The surface this nanobody covers is a loop rich in charged residues, flanked by two helices and a proline from a nearby strand. It belongs to a DUF4031 domain-containing protein from Actinomycetota, and the sequence here may be just one domain of it.

Target: MLLIDRPIFHRDGRRFAHLISDLSLDELHDGARRLGLDRSFHRDHYDIPEEYVGEVLAAGVHQVDPREIVHALRRAGLRASRLQR

Starting nanobody: EVQLVESGGGLVQAGGSLRLSCAASGFTVSDYVMGWYRQAPGKQRVVVASIFVSGSTKYPDSVKGRFTISRDNAKNTVYLQMNSLKPEDTAVYYCAKVNDVFDPSYNHWGQGTQVTVSS

This is the structural model for those sequences.
Amino acid sequence: MLLIDRPIFHRDGRRFAHLISDLSLDELHDGARRLGLDRSFHRDHYDIPEEYVGEVLAAGVHQVDPREIVHALRRAGLRASRLQR
Amino acid sequence: EVQLVESGGGLVQAGGSLRLSCAASGFTVSDYVMGWYRQAPGKQRVVVASIFVSGSTKYPDSVKGRFTISRDNAKNTVYLQMNSLKPEDTAVYYCAKVNDVFDPSYNHWGQGTQVTVSS
Repeated sequence: MLLIDRPIFHRDGRRFAHLISDLSLDELHDGARRLGLDRSFHRDHYDIPEEYVGEVLAAGVHQVDPREIVHALRRAGLRASRLQR
Repeated sequence: EVQLVESGGGLVQAGGSLRLSCAASGFTVSDYVMGWYRQAPGKQRVVVASIFVSGSTKYPDSVKGRFTISRDNAKNTVYLQMNSLKPEDTAVYYCAKVNDVFDPSYNHWGQGTQVTVSS
């Protein structure tokens, strides 16, 4: 399932949300191509400018709290757990 | 291979209408962001219509209310209906498969079709 948080993250004077998959990077990349987001990939997510979040939601992507993004990535094995130290 | 073939351009009087077609192959048009762009002589190619996977559409103010993008998924074809045409709409019109909504240099383009609007 594709998940997005809220555009509350600041970078270079612009606000962003994060698009991820709770399943795999392959699902994430396929979804991003369909959304026209070829260049915004960073490690395990796509950065979504706040002005595009509305279209991502209209495409059926589920919006979640930012803490759920971290949980989903760890559960899918796409981000290392803090307890892996 | 991605291919886009535009048709339906021509000469039309101001106030008239044209419908452009874009036949696509190598991908399914309903699965991607599709757009129409135009380029007047000596100017940059600019977007005039976008259709998103959701089916939502966007237009710049210069054509809003006059231009309508649509798609026919059974024919794998995208259309641009242009009404109330003005001489300033004269350009080569390009169909695009949009790979990055923020950078048109990554788009796949058709060959273009000429639209000429006489006063």

Numbering is sequential along each chain, with no antibody scheme. Of the nanobody's three binding loops, CDR1 meets the target helix carrying Arg33, Arg34 and Leu35. CDR2 mainly faces the target helix carrying Tyr52, Glu55 and Ala58, while CDR3 follows the target loop from Gly36 to Arg39 and reaches target Pro49 and Tyr52.

However believable, all structures and binding effects here are computed, not measured. Each mutant is built on and compared with the template, the best nanobody so far.

## Mutant 1

What does Val101→Pro + Asp103→Arg + Tyr106→Asp do? Computed binding goes down sharply, and no reliable pose emerges. Val101 made a backbone hydrogen bond with target Gly36, while Asp103 and Tyr106 held target Arg39. Proline lacks a backbone NH, and Arg103 could repel the target arginine, so either may contribute.

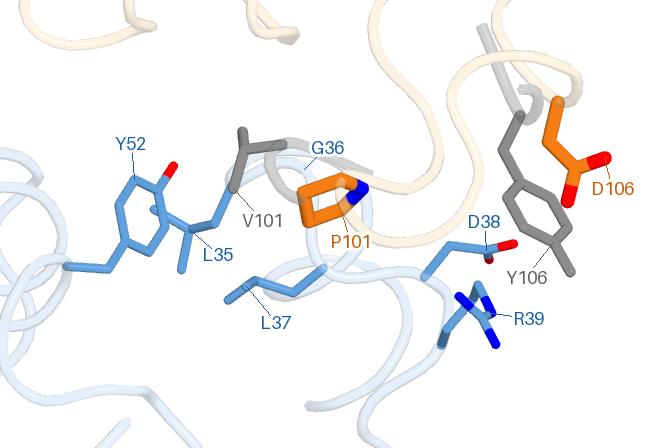
Val101→Pro and Tyr106→Asp laid onto the template's pose near target Gly36 and Arg39, with old side chains gray, new ones orange and target residues blue. These views use one predicted model apiece and draw its polar contacts as dashes; the text goes by what most predictions agree on, which may be fewer bonds.

## Mutant 2

How does Asp31→Ile + Tyr32→Gly + Asp100→Ala fare? It ranks about level, and the template stays. Ile31 replaces a salt bridge to target Arg34 with packing, Gly32 gives up target Arg33, and Ala100 loses a hydrogen bond to the backbone of target Arg39. The original contacts seem dispensable, unless gains and losses cancel.

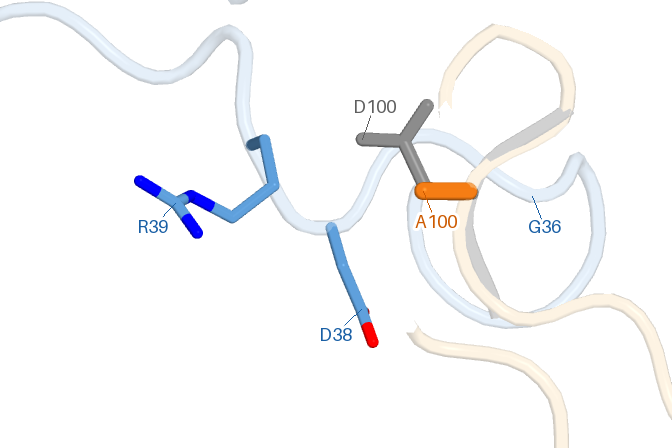
Asp100→Ala beside target Gly36, Asp38 and Arg39.

## Mutant 3

And Ser54→Trp + Asn99→Ser + Asp100→Met? This is a poorer predicted binder, with an uncertain placement. Ser54 hydrogen-bonded to target Glu55, and the other two to the target loop's backbone. Tryptophan may be too bulky for the serine's place against the helix.

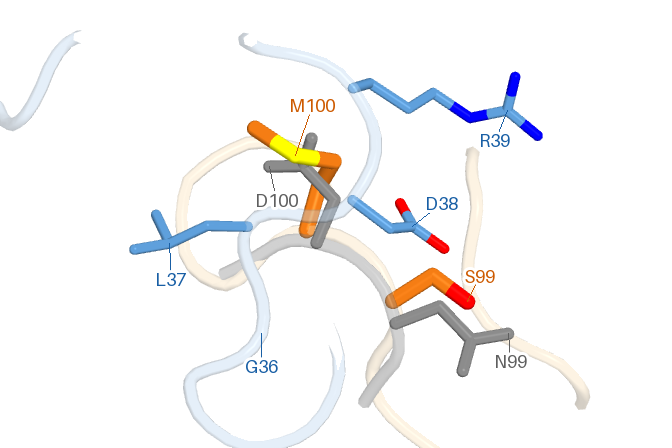
Asn99→Ser and Asp100→Met along target Gly36 to Arg39.

## Mutant 4

Where does Ser54→Met + Phe102→Arg rank? Far lower, with no dependable pose. Phe102 lay against target Pro49 and Tyr52, ring surfaces that probably suit a charged side chain poorly. Methionine also lacks the hydroxyl that Ser54 offered target Glu55.

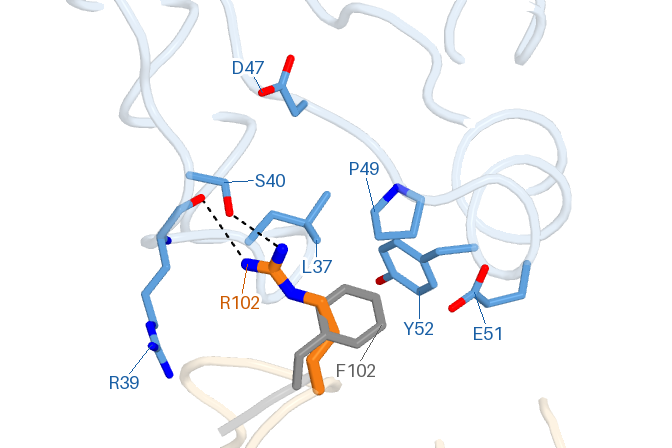
Phe102→Arg near target Pro49, Glu51 and Tyr52.

## Mutant 5

What comes of Tyr32→Asp + Val33→Ser + Val101→Tyr? The mutant is far inferior by the score and cannot be placed reliably. Tyr32 and Val33 rested on target Arg33 and Leu35, and Val101 on target Gly36 and Tyr52. Shrinking the first two while enlarging the third may spoil the fit.

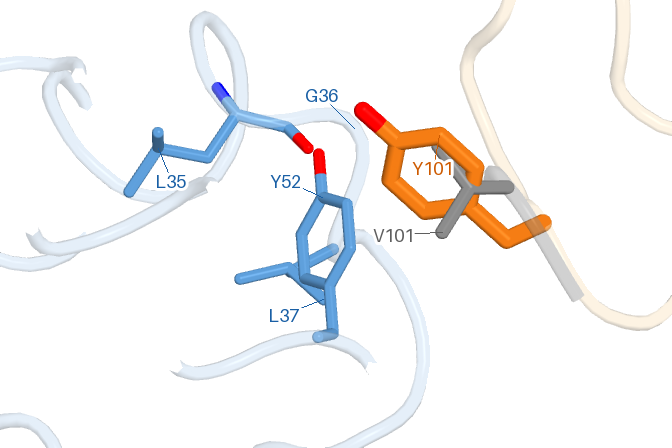
Val101→Tyr laid onto the template's pose near target Gly36 and Tyr52.

## Mutant 6

What about Val98→Thr + Asp100→Asn + Tyr106→Gly? Computed binding goes up, and all three mutations enter the template. Asn100 hydrogen-bonds to target Asp38, where Asp100 bonded to the backbone of target Arg39. Removing a negative charge near an aspartate may help. Thr98 only grazes the target, and Gly106 lets go of target Arg39, against which the binder's Asp103 now packs.

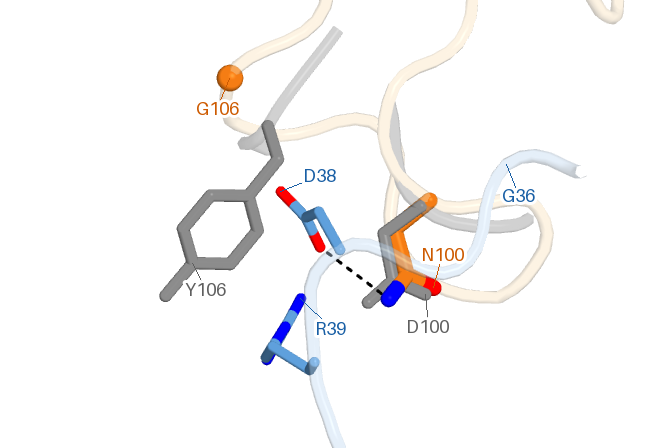
Asp100→Asn and Tyr106→Gly beside target Asp38 and Arg39.

## Mutant 7

How does Phe52→Leu + Asn100→Arg compare? It ranks far lower, and its pose is unresolved. The binder's Phe52 leaned on target Tyr52 and Glu55, which leucine may cover less well. Arginine may also be too long to reproduce Asn100's bond to target Asp38.

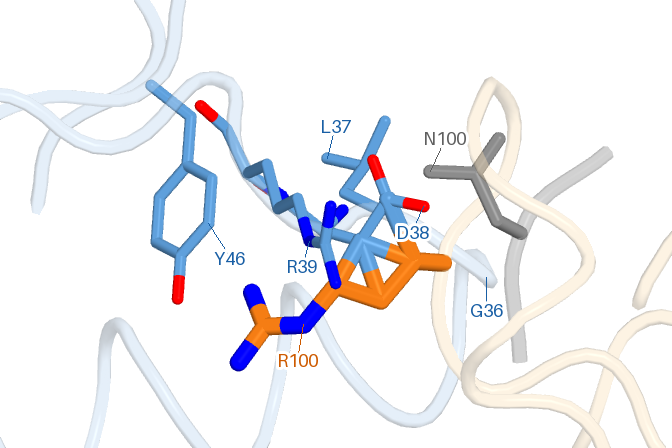
Asn100→Arg near target Asp38, Arg39 and Tyr46.

## Mutant 8

What follows from Ser56→Arg + Asn100→Leu + Val101→Ala? A much poorer predicted binder, without a trustworthy pose. Ser56 and Asn100 hydrogen-bonded to target Glu55 and Asp38 respectively. Leucine's side chain cannot form such bonds, and alanine offers target Tyr52 less surface than valine, so several losses may add up.

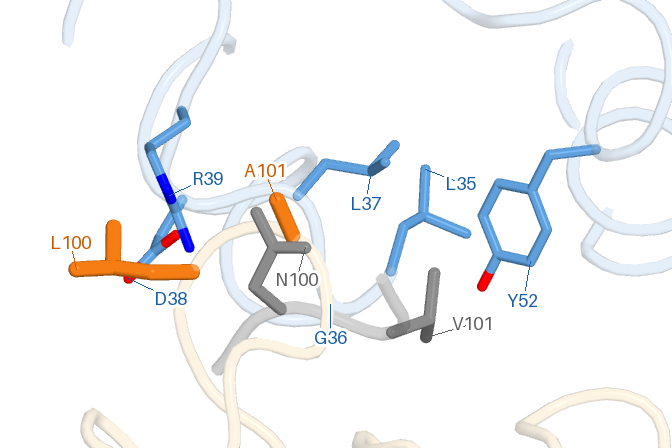
Asn100→Leu and Val101→Ala laid onto the template's pose near target Gly36, Asp38 and Tyr52.

## Mutant 9

Does Phe102→Tyr + Asp103→Asn change anything? Computed binding goes down steeply. Tyr102 keeps target Pro49 but loses target Tyr52, and neutral Asn103 gives up the salt bridge to target Arg39. Both mutations are chemically modest, yet either lost contact could matter.

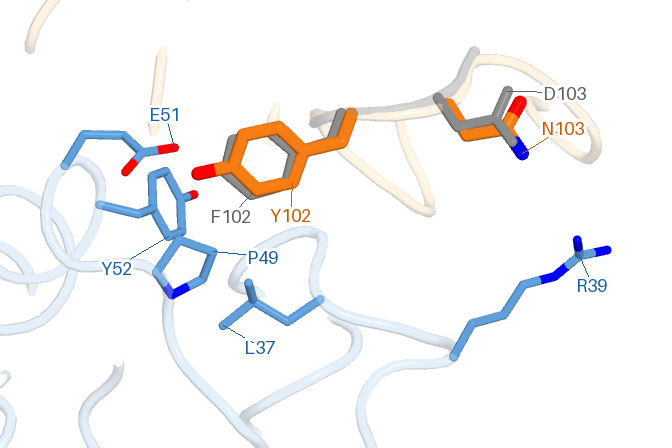
Phe102→Tyr and Asp103→Asn with target Arg39, Pro49 and Tyr52.

## Mutant 10

Where does Asn99→Arg + Gly106→Tyr land? It ranks higher and becomes the template. Arg99 keeps the backbone bonds with target Leu37 and Asp38 and adds a salt bridge to that aspartate. The restored Tyr106 hydrogen-bonds to and rests against target Arg39, which the binder's Asp103 releases. The binder's Asn100 shifts its bond to the backbone of target Asp38. Charge pairing, the returning ring or both could explain the gain.

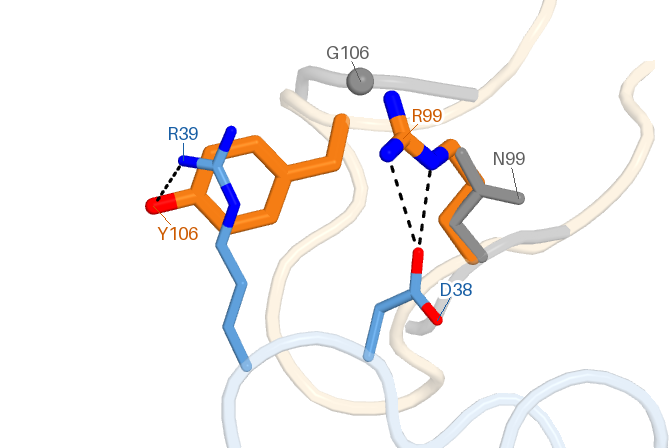
Asn99→Arg and Gly106→Tyr with target Asp38 and Arg39.

## Mutant 11

What is the effect of Ser54→Lys + Asn100→Tyr? By the score, the result is far inferior. Despite its positive charge, Lys54 leaves target Glu55 and Ala58 for target Ala59. Tyr100 retains a hydrogen bond to target Ser40 but trades the one to target Asp38 for packing against target Leu37 and Arg39. The new packing apparently cannot replace the lost bonds.

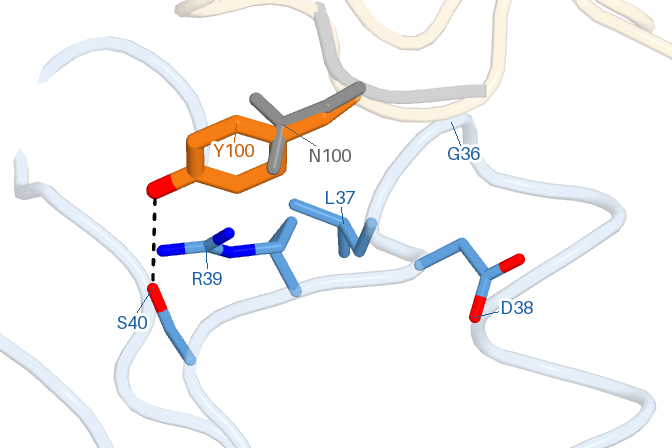
Asn100→Tyr along target Gly36 to Ser40.

## Mutant 12

How about Asp31→Asn + Phe52→Val? It ranks far lower, with no settled pose. Asp31 paired with target Arg34, but mutant 2 gave up that salt bridge without an overall penalty. Suspicion therefore falls on losing the ring that covered target Tyr52 and Glu55.

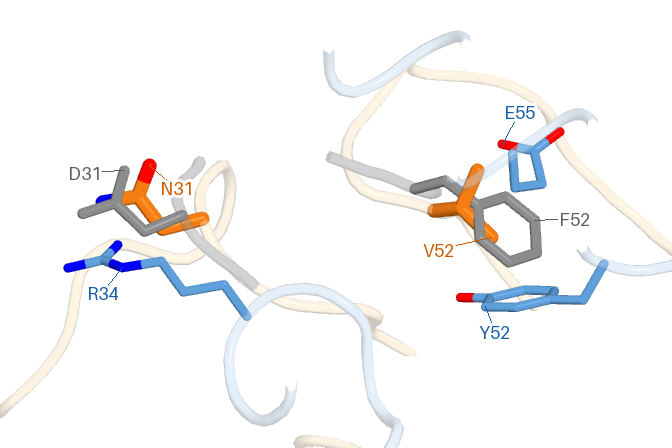
Asp31→Asn and Phe52→Val with target Arg34, Tyr52 and Glu55.

## Mutant 13

What happens with Val33→Pro + Arg99→Leu + Phe102→Leu? Computed binding goes far down. Pro33 still meets target Leu35 and adds target Gly36. Leu99 keeps the backbone bonds but loses the salt bridge to target Asp38, and Leu102 loses target Tyr52. These losses seem the likelier causes, along with a broken hydrogen bond between binder Tyr106 and target Arg39.

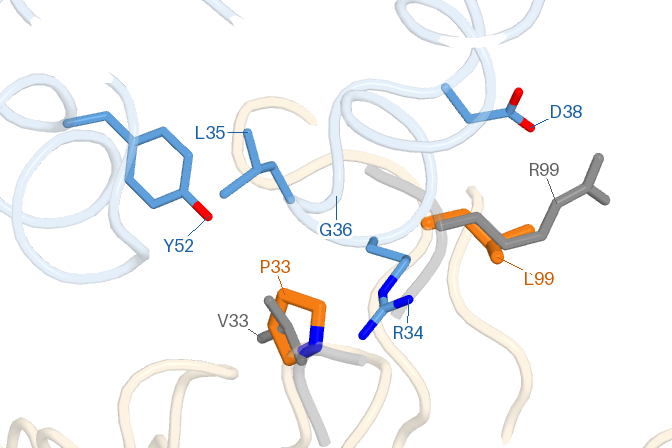
Val33→Pro and Arg99→Leu near target Leu35, Gly36 and Asp38.

## Mutant 14

How does Tyr32→Leu + Phe52→Trp + Ser54→Lys do? It is a much poorer predicted binder whose position is unclear. Tyr32 lay on target Arg33 and Arg34, and Phe52 and Ser54 both met target Glu55. Tryptophan stays aromatic, but two larger side chains may crowd that spot.

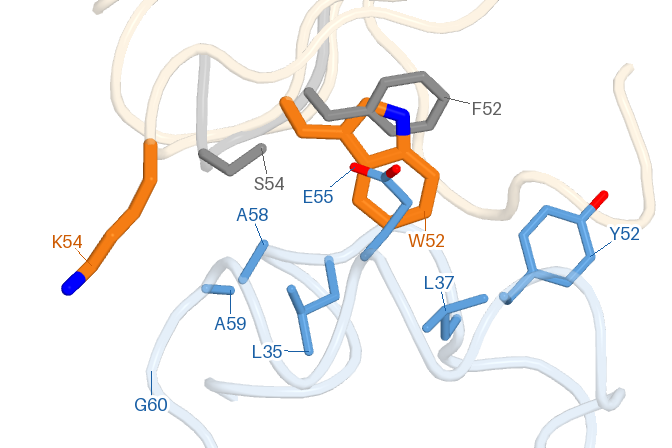
Phe52→Trp and Ser54→Lys near target Tyr52, Glu55 and Ala58.

## Mutant 15

And Ser54→Thr + Phe102→Arg? This pair ranks far lower and yields no convincing pose. Threonine retains a hydroxyl that could serve target Glu55, which points tentatively to the arginine, again replacing the ring against target Pro49 and Tyr52.

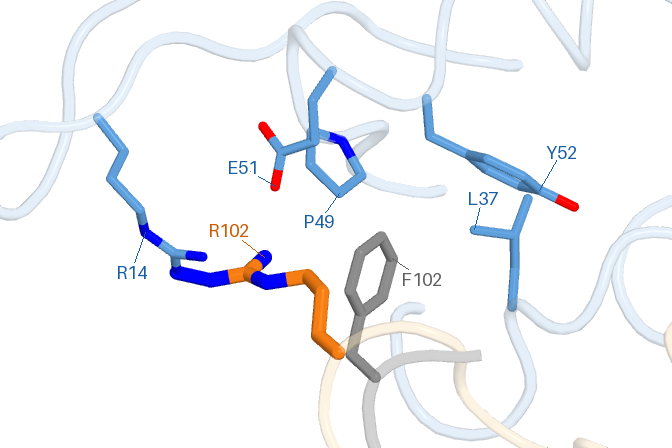
Phe102→Arg with target Arg14, Pro49 and Tyr52.

## Mutant 16

What does Ser54→Glu + Thr98→Val bring? Computed binding goes down heavily. Glu54 still touches target Ala58 but loses the hydrogen bond to target Glu55, and the two acids probably repel. Position 98 makes only glancing contact with either side chain, so its reversion seems the lesser suspect.

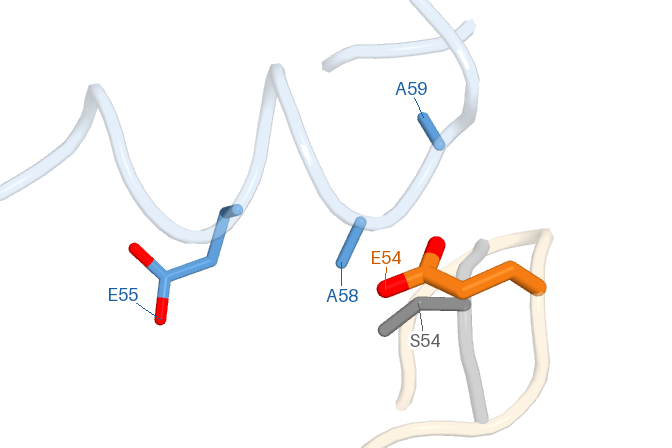
Ser54→Glu beside target Glu55, Ala58 and Ala59.

## Mutant 17

How does Ser56→Ile + Phe102→Leu turn out? It is far inferior by the score. Ile56 loses the hydrogen bond to target Glu55, and Leu102 again holds target Pro49 without target Tyr52. A new salt bridge from the binder's Lys58 to target Glu55 apparently cannot compensate.

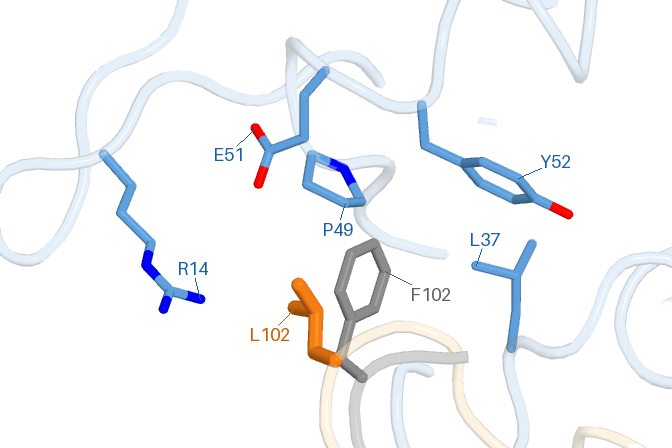
Phe102→Leu near target Pro49, Glu51 and Tyr52.

## Mutant 18

Where does Tyr32→Gln + Val101→Tyr + Tyr106→Asn stand? It ranks lower. Gln32 and Asn106 merely brush the target arginines that the tyrosines covered. Tyr101 keeps its backbone bond and its contact with target Tyr52 but stops packing against target Gly36, and the binder's Ser54 loses its bond to target Glu55. The cost may be spread across the interface.

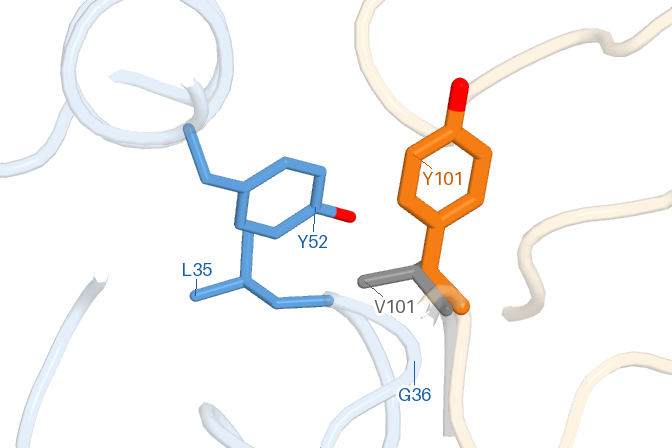
Val101→Tyr with target Leu35, Gly36 and Tyr52.

## Mutant 19

What of Val53→Gly + Arg99→Ser? It makes a far poorer predicted binder. Val53 only skimmed target Arg34, so direct contacts say little about its removal. Ser99 keeps a backbone bond with target Asp38 but loses the salt bridge and the bond with target Leu37. The binder's Ser54 and Tyr106 also lose hydrogen bonds, suggesting a wider loosening.

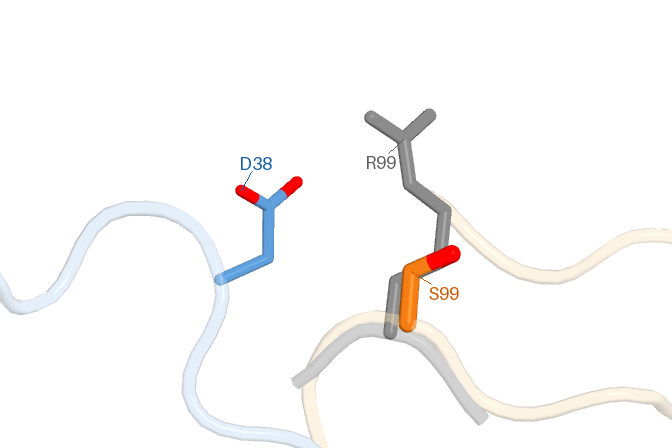
Arg99→Ser beside target Asp38.

## What this target wants

The best design is mutant 10: EVQLVESGGGLVQAGGSLRLSCAASGFTVSDYVMGWYRQAPGKQRVVVASIFVSGSTKYPDSVKGRFTISRDNAKNTVYLQMNSLKPEDTAVYYCAKTRNVFDPSYNHWGQGTQVTVSS

It carries Val98→Thr + Asn99→Arg + Asp100→Asn relative to the start, with Tyr106 removed and then restored. It ranks far higher than the starting nanobody, and its predicted interface is moderately confident.

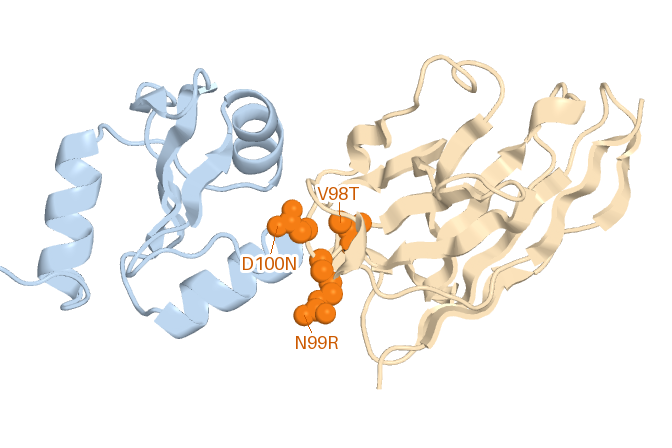
The whole final complex, with the target pale blue, the binder pale orange and the side chains that differ from the start as orange spheres.

Every mutant combined mutations, so preferences at single positions are inferences. Along the target loop, the predictions favor backbone pairing through binder positions 99 and 101. They favor arginine at 99 for target Asp38, neutral, polar asparagine at 100 for target Asp38 and Ser40, and compact valine at 101 against target Gly36 and Tyr52. Target Arg39 has a partner in every template, the binder's Asp103, Tyr106 or both.

Around target Tyr52, the predictions favor phenylalanine at binder positions 52 and 102, and beside target Glu55, small hydroxyl-bearing serines at 54 and 56. Every mutant that altered one of these four ranked lower, even with a similar replacement. In CDR1, Val33 covers target Leu35, while binder positions 31 and 32 look more forgiving.

The predictions argue against bulk or charge in place of those serines, replacing either phenylalanine, and swapping the binder's Arg99 for a side chain that cannot pair with target Asp38.